The target is VLRA from Petromyzon marinus.

Target sequence: TALLGNDNVYELNLDYNQLQTLSAGVFDDLTELGTLYLNINQLKSLPSGVFDSLTKLTILQLDYNQLQSVPNGAFNALTKLETITLNVNVWDSVPHGAFDSLGKLETITLNTNNWDCSSCHILYPSDY

Starting binder sequence: MKKKKNTRLIIIAKESVDGIPYILDSTLDGTMKDRVAKVELYVLKKNKKKAERIKKIFEKKYGVDIEVIIFN

This is the structural model for those sequences.
């Protein structure tokens, strides 16, 4: 448990809490946050802009949730992010270029379960 | 001008590997291909041949280094 002082919070651990949703703006005051653990919850979606104030974040864990996608630009403000974990979700899609702004990113983890490829048609030929 | 490649992209395919091409296209079609040092595909043994085929195709398509890792 984090005993949160206002804008001096550097790590927030909300893992294993059965969270189903996040309020938009819930993290807006935590501008010094370096680490956010939201793994092992029941999140099905993320509010647009929910992470936009976390410009010092280096670690974001969202693994073990029920996320099907993320909003466009969801991670764009996290330019210092080094690690993002997104495995063990129910991904339907990920926006193209979702990680393009993350120039310091060292690790991304994803899974393939429940991926909607019904319109993709393509497994590339092996002889190509 | 080439950018430094520091990113590990880890893809875990607990059952089927059929979604891996879509993930690779979605993540690498922008600037990420220039920053990814390694793609790690964790797959079941039964899917090794298919994963190696995906590796060959997508290494050529994006110029990235892909490693197939078998988990039990």

All structures and binding effects described here are computed predictions, not measurements.

## Mutant 1

L9→M/I12→L is predicted to boost binding greatly. Both changes lie in the binder's first strand, where M9 keeps the leucine's contact with target I108. L12 preserves the backbone hydrogen bonds to target L110 and T112, and its side chain now reaches N87 and N111 as well as T109. Moving the branch point away from the backbone may improve the fit, although neither change is tested alone. This mutant becomes the running best.

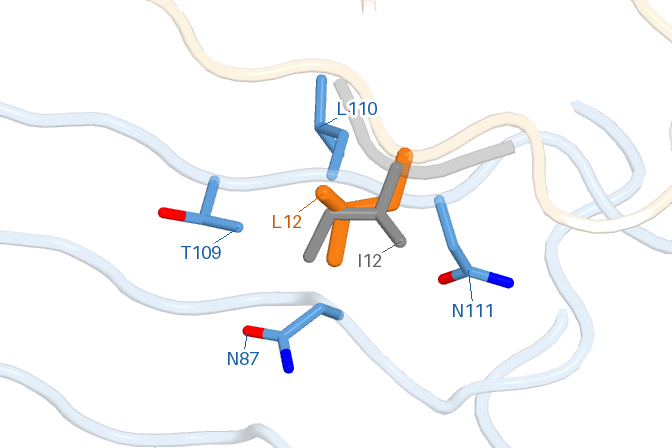
I12→L beside target N87, T109, L110 and N111, with the old side chain in gray, the new one in orange and target residues in blue. The close-ups each come from a single predicted structure, whose polar contacts are dashed; the text counts only contacts that most of the models share.

## Mutant 2

R53→I, in the binder's third helix, gives a poorer predicted binder. Arginine hydrogen-bonds to the backbone of target D127 and lies against Y128, whereas isoleucine meets Y124 and P125. Binder P21 and D25 also lose contact with target Y124. In this setting, the new nonpolar contacts apparently fail to offset the losses, and R53 stays.

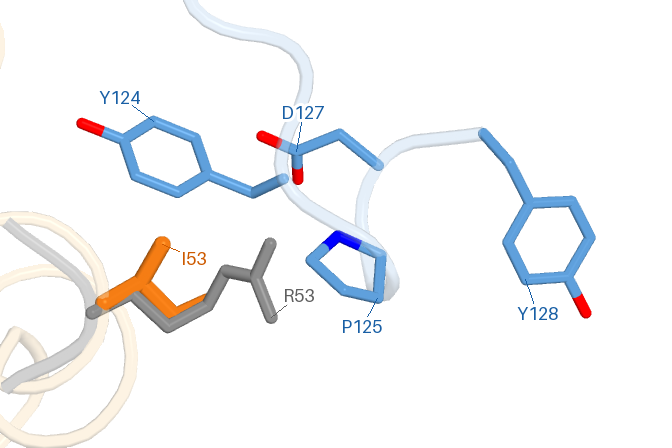
R53→I with target Y124, P125, D127 and Y128.

## Mutant 3

T7→V/R8→L/D29→S is predicted to be highly damaging. In the first strand, valine lacks the hydroxyl with which T7 hydrogen-bonds to the backbone of target L105, while L8 keeps the backbone pairing with target E106 and I108. Binder loop residue S29 forms a hydrogen bond to target H96. The missing hydroxyl is a plausible cause, though not an isolated one, and the mutant is discarded.

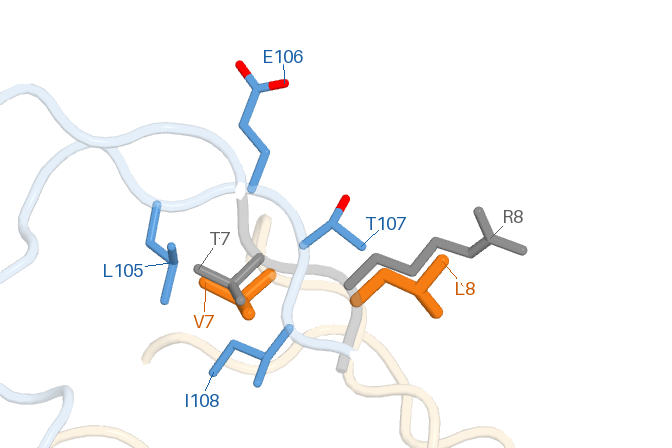
T7→V and R8→L with target L105, E106, T107 and I108.

## Mutant 4

With P21→V, predicted binding is improved. This first-helix position shifts its contacts from target Y124 and Y128 to C117, S119 and L123. Binder D18 now meets target C120, and binder I23 meets L110. Valine restores the backbone NH that proline lacks and offers a compact nonpolar surface, which may help the helix settle against the target's C-terminal loop. V21 joins the running best.

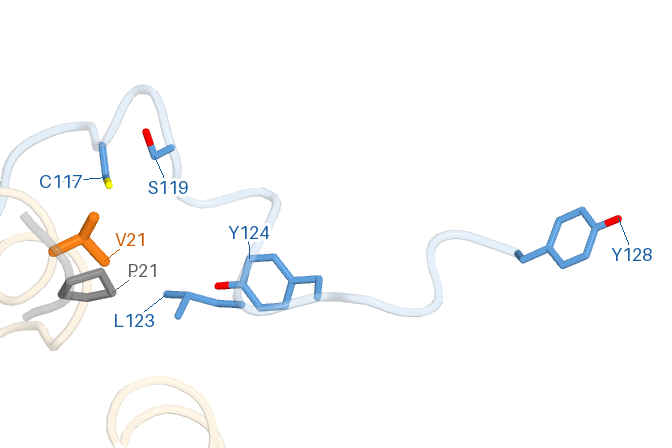
P21→V with target C117, S119, L123, Y124 and Y128.

## Mutant 5

M9→W/S16→H/S26→I is predicted to diminish binding sharply, and the binder can no longer be placed reliably. In the running best, strand residue M9 touches target I108, loop residue S16 hydrogen-bonds through its backbone to target T112, and S26 in the first helix forms a backbone hydrogen bond with target G97. Every replacement is bulkier, so crowding is possible, but its source cannot be assigned. None is kept.

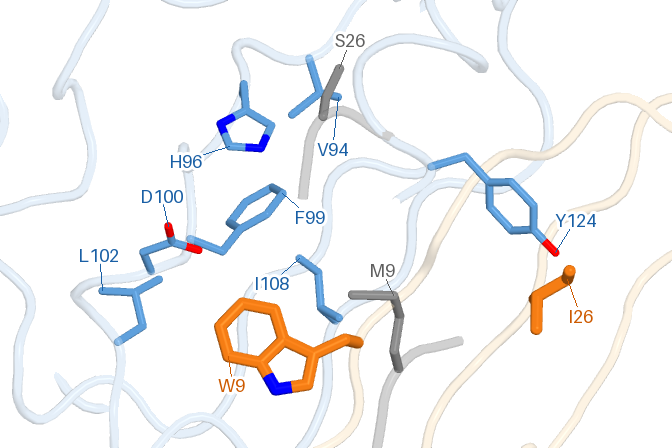
M9→W and S26→I with target V94, H96, F99, D100, L102, I108 and Y124.

## Mutant 6

I10→A/R35→Y is a much poorer predicted binder, with no dependable bound arrangement. Alanine removes most of a first-strand side chain that rests on target T109. In the binder's second helix, tyrosine is unlikely to reproduce the hydrogen bonds from R35 to the backbone of target F99 and D100. Either loss could matter, and the running best stands.

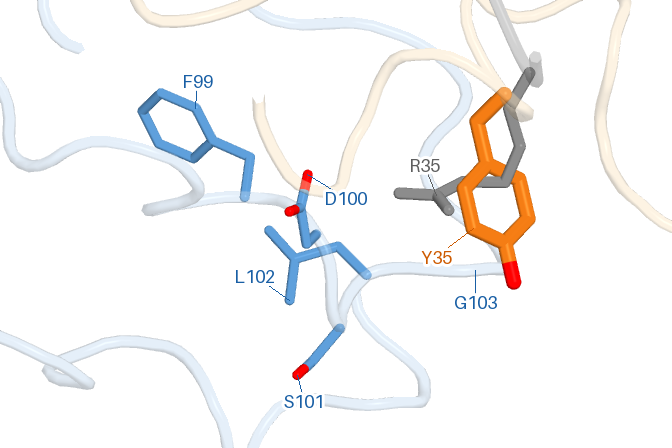
R35→Y, laid onto the earlier design's pose, with target F99, D100, S101, L102 and G103.

## Mutant 7

I10→A alone is predicted to be severely damaging, again leaving the binder's position uncertain. This change is therefore sufficient for a loss like the preceding one, and the effect of R35→Y remains unknown. Alanine could still form the backbone bonds to target I108 and L110, so the likely deficits are its short reach toward T109 and its weaker preference for strands. It is not retained.

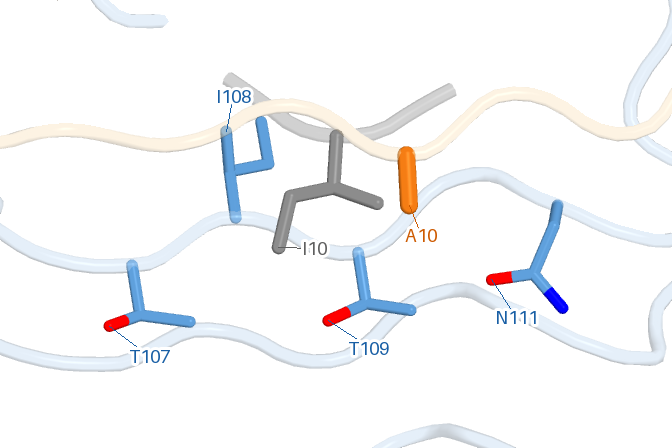
I10→A with target T107, I108, T109 and N111.

## Mutant 8

For T7→V/M32→S/R35→L, predicted binding is greatly reduced, and no trustworthy complex emerges. Serine removes the second-helix methionine that lies against target F99 and I108. Valine and leucine cannot supply the side-chain hydrogen bonds that T7 and R35 make to the target backbone. Nonpolar contact and polar anchoring are probably lost together, and the mutant is set aside.

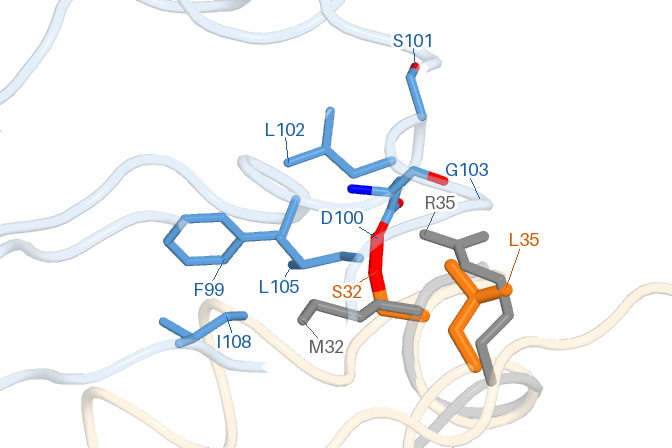
M32→S and R35→L with target F99, D100, S101, L102, G103, L105 and I108.

## Mutant 9

N6→Y/Y22→K/R53→K is predicted to diminish binding substantially. In the loop before the first strand, Y6 spreads over target G103, K104 and L105 but loses the asparagine's hydrogen bond to L105. In the first helix, K22 gives up the tyrosine's contacts with target W115 and C117. K53 trades contacts with target L123 and P125 for a salt bridge to D127. That charge pair seems insufficient compensation, and the running best is unchanged.

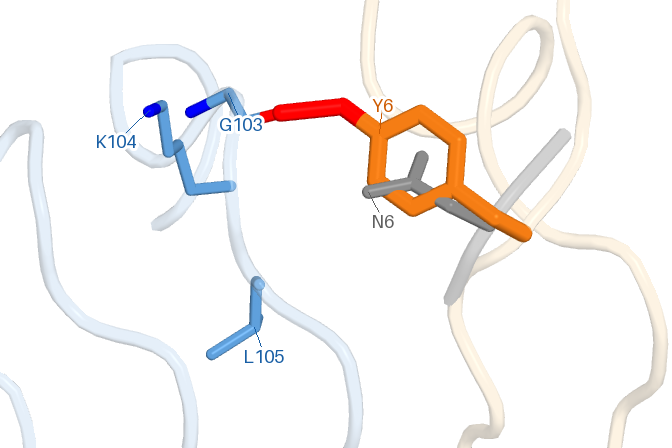
N6→Y with target G103, K104 and L105.

## Mutant 10

D18→N/V21→I/Y22→E, all in the first helix, is predicted to be damaging. N18 meets target W115 rather than C120. I21 leaves the valine's site at target C117, S119 and L123, and E22 only grazes W115. Glutamate, like lysine, may be a poor substitute for a ring beside tryptophan, although the neighboring changes could contribute. None is carried forward.

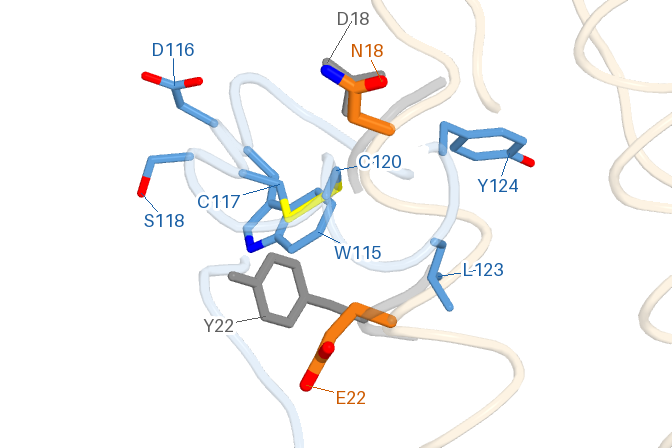
D18→N and Y22→E with target W115, D116, C117, S118, C120, L123 and Y124.

## Mutant 11

T7→I/L12→I/R53→K yields a far poorer predicted binder. I7 cannot hydrogen-bond through its side chain to target L105, and binder N6 also loses its bonds to the target backbone. I12 keeps the strand pairing but loses contact with target N87 and T109, while K53 hardly reaches the target. The result fits a preference for T7 and L12 without establishing either, and both remain.

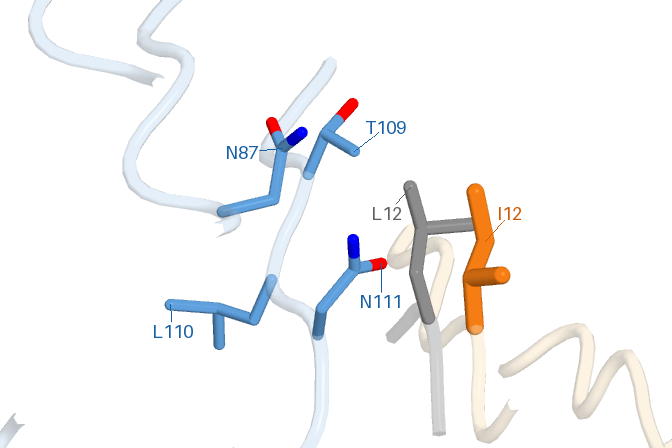
L12→I with target N87, T109, L110 and N111.

## Mutant 12

T31→K/R53→I/I57→Y is predicted to be tolerated, with binding about unchanged. In the second helix, K31 keeps the backbone bond to target D100 and lays its side chain against this acidic residue. In the third, I53 touches target L123 without the arginine's hydrogen bond, and Y57 loses contact with target I122. Gains and losses may cancel, or R53→I may cost less in this background than in mutant 2. The running best is retained.

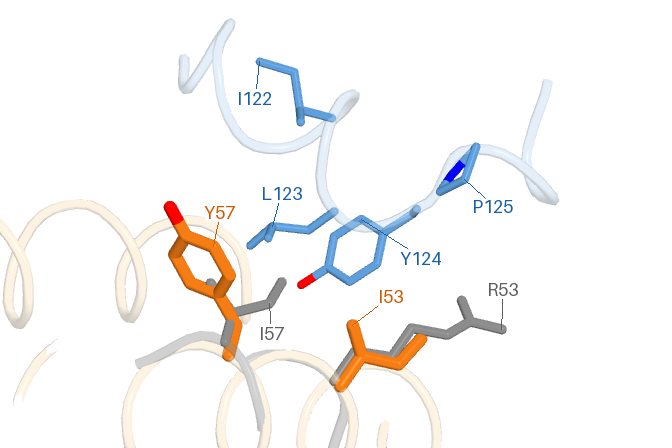
R53→I and I57→Y with target I122, L123, Y124 and P125.

## Mutant 13

Predicted binding is strongly reduced by R8→Y/T31→H/R53→L. Y8 preserves the backbone pairing with target E106 and I108, and H31 contacts target D100 much as lysine does. L53 makes no consistent target contact, and binder N6 loses its bonds to target G103 and L105. Weaker anchoring at these separate sites may contribute, but the contacts do not single out a cause. The mutant is dropped.

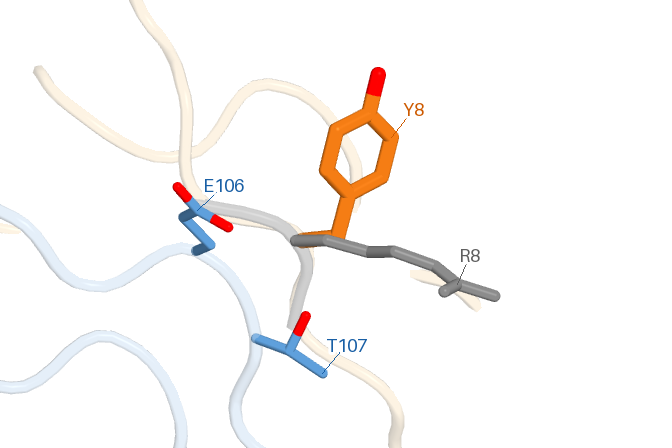
R8→Y with target E106 and T107.

## Mutant 14

D29→V is predicted to diminish binding. In the loop before the binder's second helix, valine still touches target H96 but cannot replace the aspartate's hydrogen bond to it. Nearby, binder M32 loses its contacts with target D100 and I108. A polar side chain here probably both engages the histidine and helps position the helix, so D29 stays.

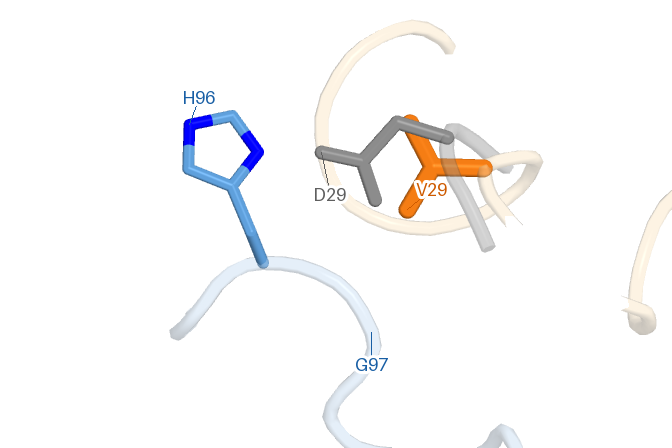
D29→V with target H96 and G97.

## Mutant 15

I10→Q/T31→K/R53→Y is predicted to be advantageous. Unlike alanine, Q10 keeps the strand pairing and the contact with target T109, and its amide adds a hydrogen bond to that threonine. K31 again lies against target D100. The broad ring of Y53 contacts target I122, Y124, P125 and Y128, and binder K49 and K50 also reach Y128. Any of these could contribute to the gain, and all three changes enter the running best.

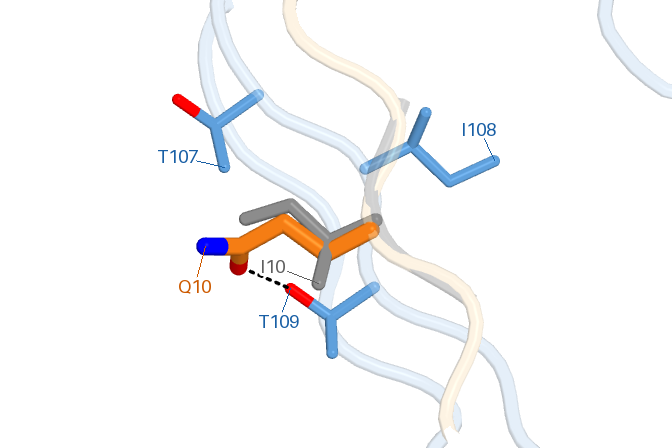
I10→Q with target T107, I108 and T109.

## Mutant 16

T7→V/I20→L/Y22→F is a much poorer predicted binder. V7 again lacks the hydrogen bond to target L105. In the first helix, L20 makes fuller contact with target T112, while F22 stays against target W115 but loses the tyrosine's hydrogen bond to the V94 backbone and its contact with C120. Removing the hydroxyls may explain the decline, though neither removal is isolated. The running best stands.

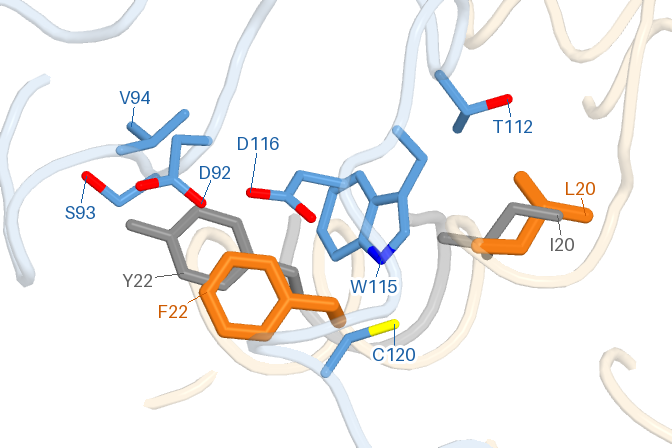
Y22→F and I20→L with target D92, S93, V94, T112, W115, D116 and C120.

## Overall best design

The best design is mutant 15, which carries L9→M/I10→Q/I12→L/P21→V/T31→K/R53→Y. Its interface is confidently modelled, and it is a far better predicted binder than the starting design.

Final binder sequence: MKKKKNTRMQILAKESVDGIVYILDSTLDGKMKDRVAKVELYVLKKNKKKAEYIKKIFEKKYGVDIEVIIFN

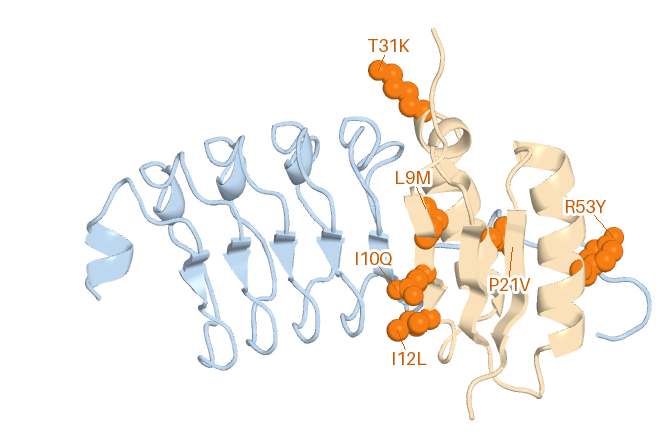
The whole final complex, with the target in pale blue, the binder in pale orange and side chains that differ from the start as orange spheres.

## What the predictions favor

The predictions favor a binder strand that pairs, through positions 8, 10 and 12, with the target backbone from E106 to T112. Binder position 10 needs enough side chain to reach target T109, which isoleucine and glutamine provide. The best design flanks it with M9 against target I108 and L12 against target N87, T109 and N111.

Around this strand, the favored binder keeps polar side chains that hydrogen-bond to the target: T7 to the L105 backbone, D29 to H96 and R35 to the D100 backbone. Binder T27 and M32 cover target F99, while K31 lies against D100. Toward the target's C-terminus, the predictions favor compact nonpolar V21 near target C120 and I122, Y22 and I23 against target W115, and Y53 across target I122, Y124, P125 and Y128.

Single changes argue against alanine at binder position 10, proline at 21, valine at 29 and, in the earlier background, isoleucine at 53. Replacing T7 or Y22 accompanies poorer predicted binding every time, as does replacing R35, but always alongside other changes. With that uncertainty, the predictions favor preserving these hydrogen-bonding side chains over exchanging them for more nonpolar surface.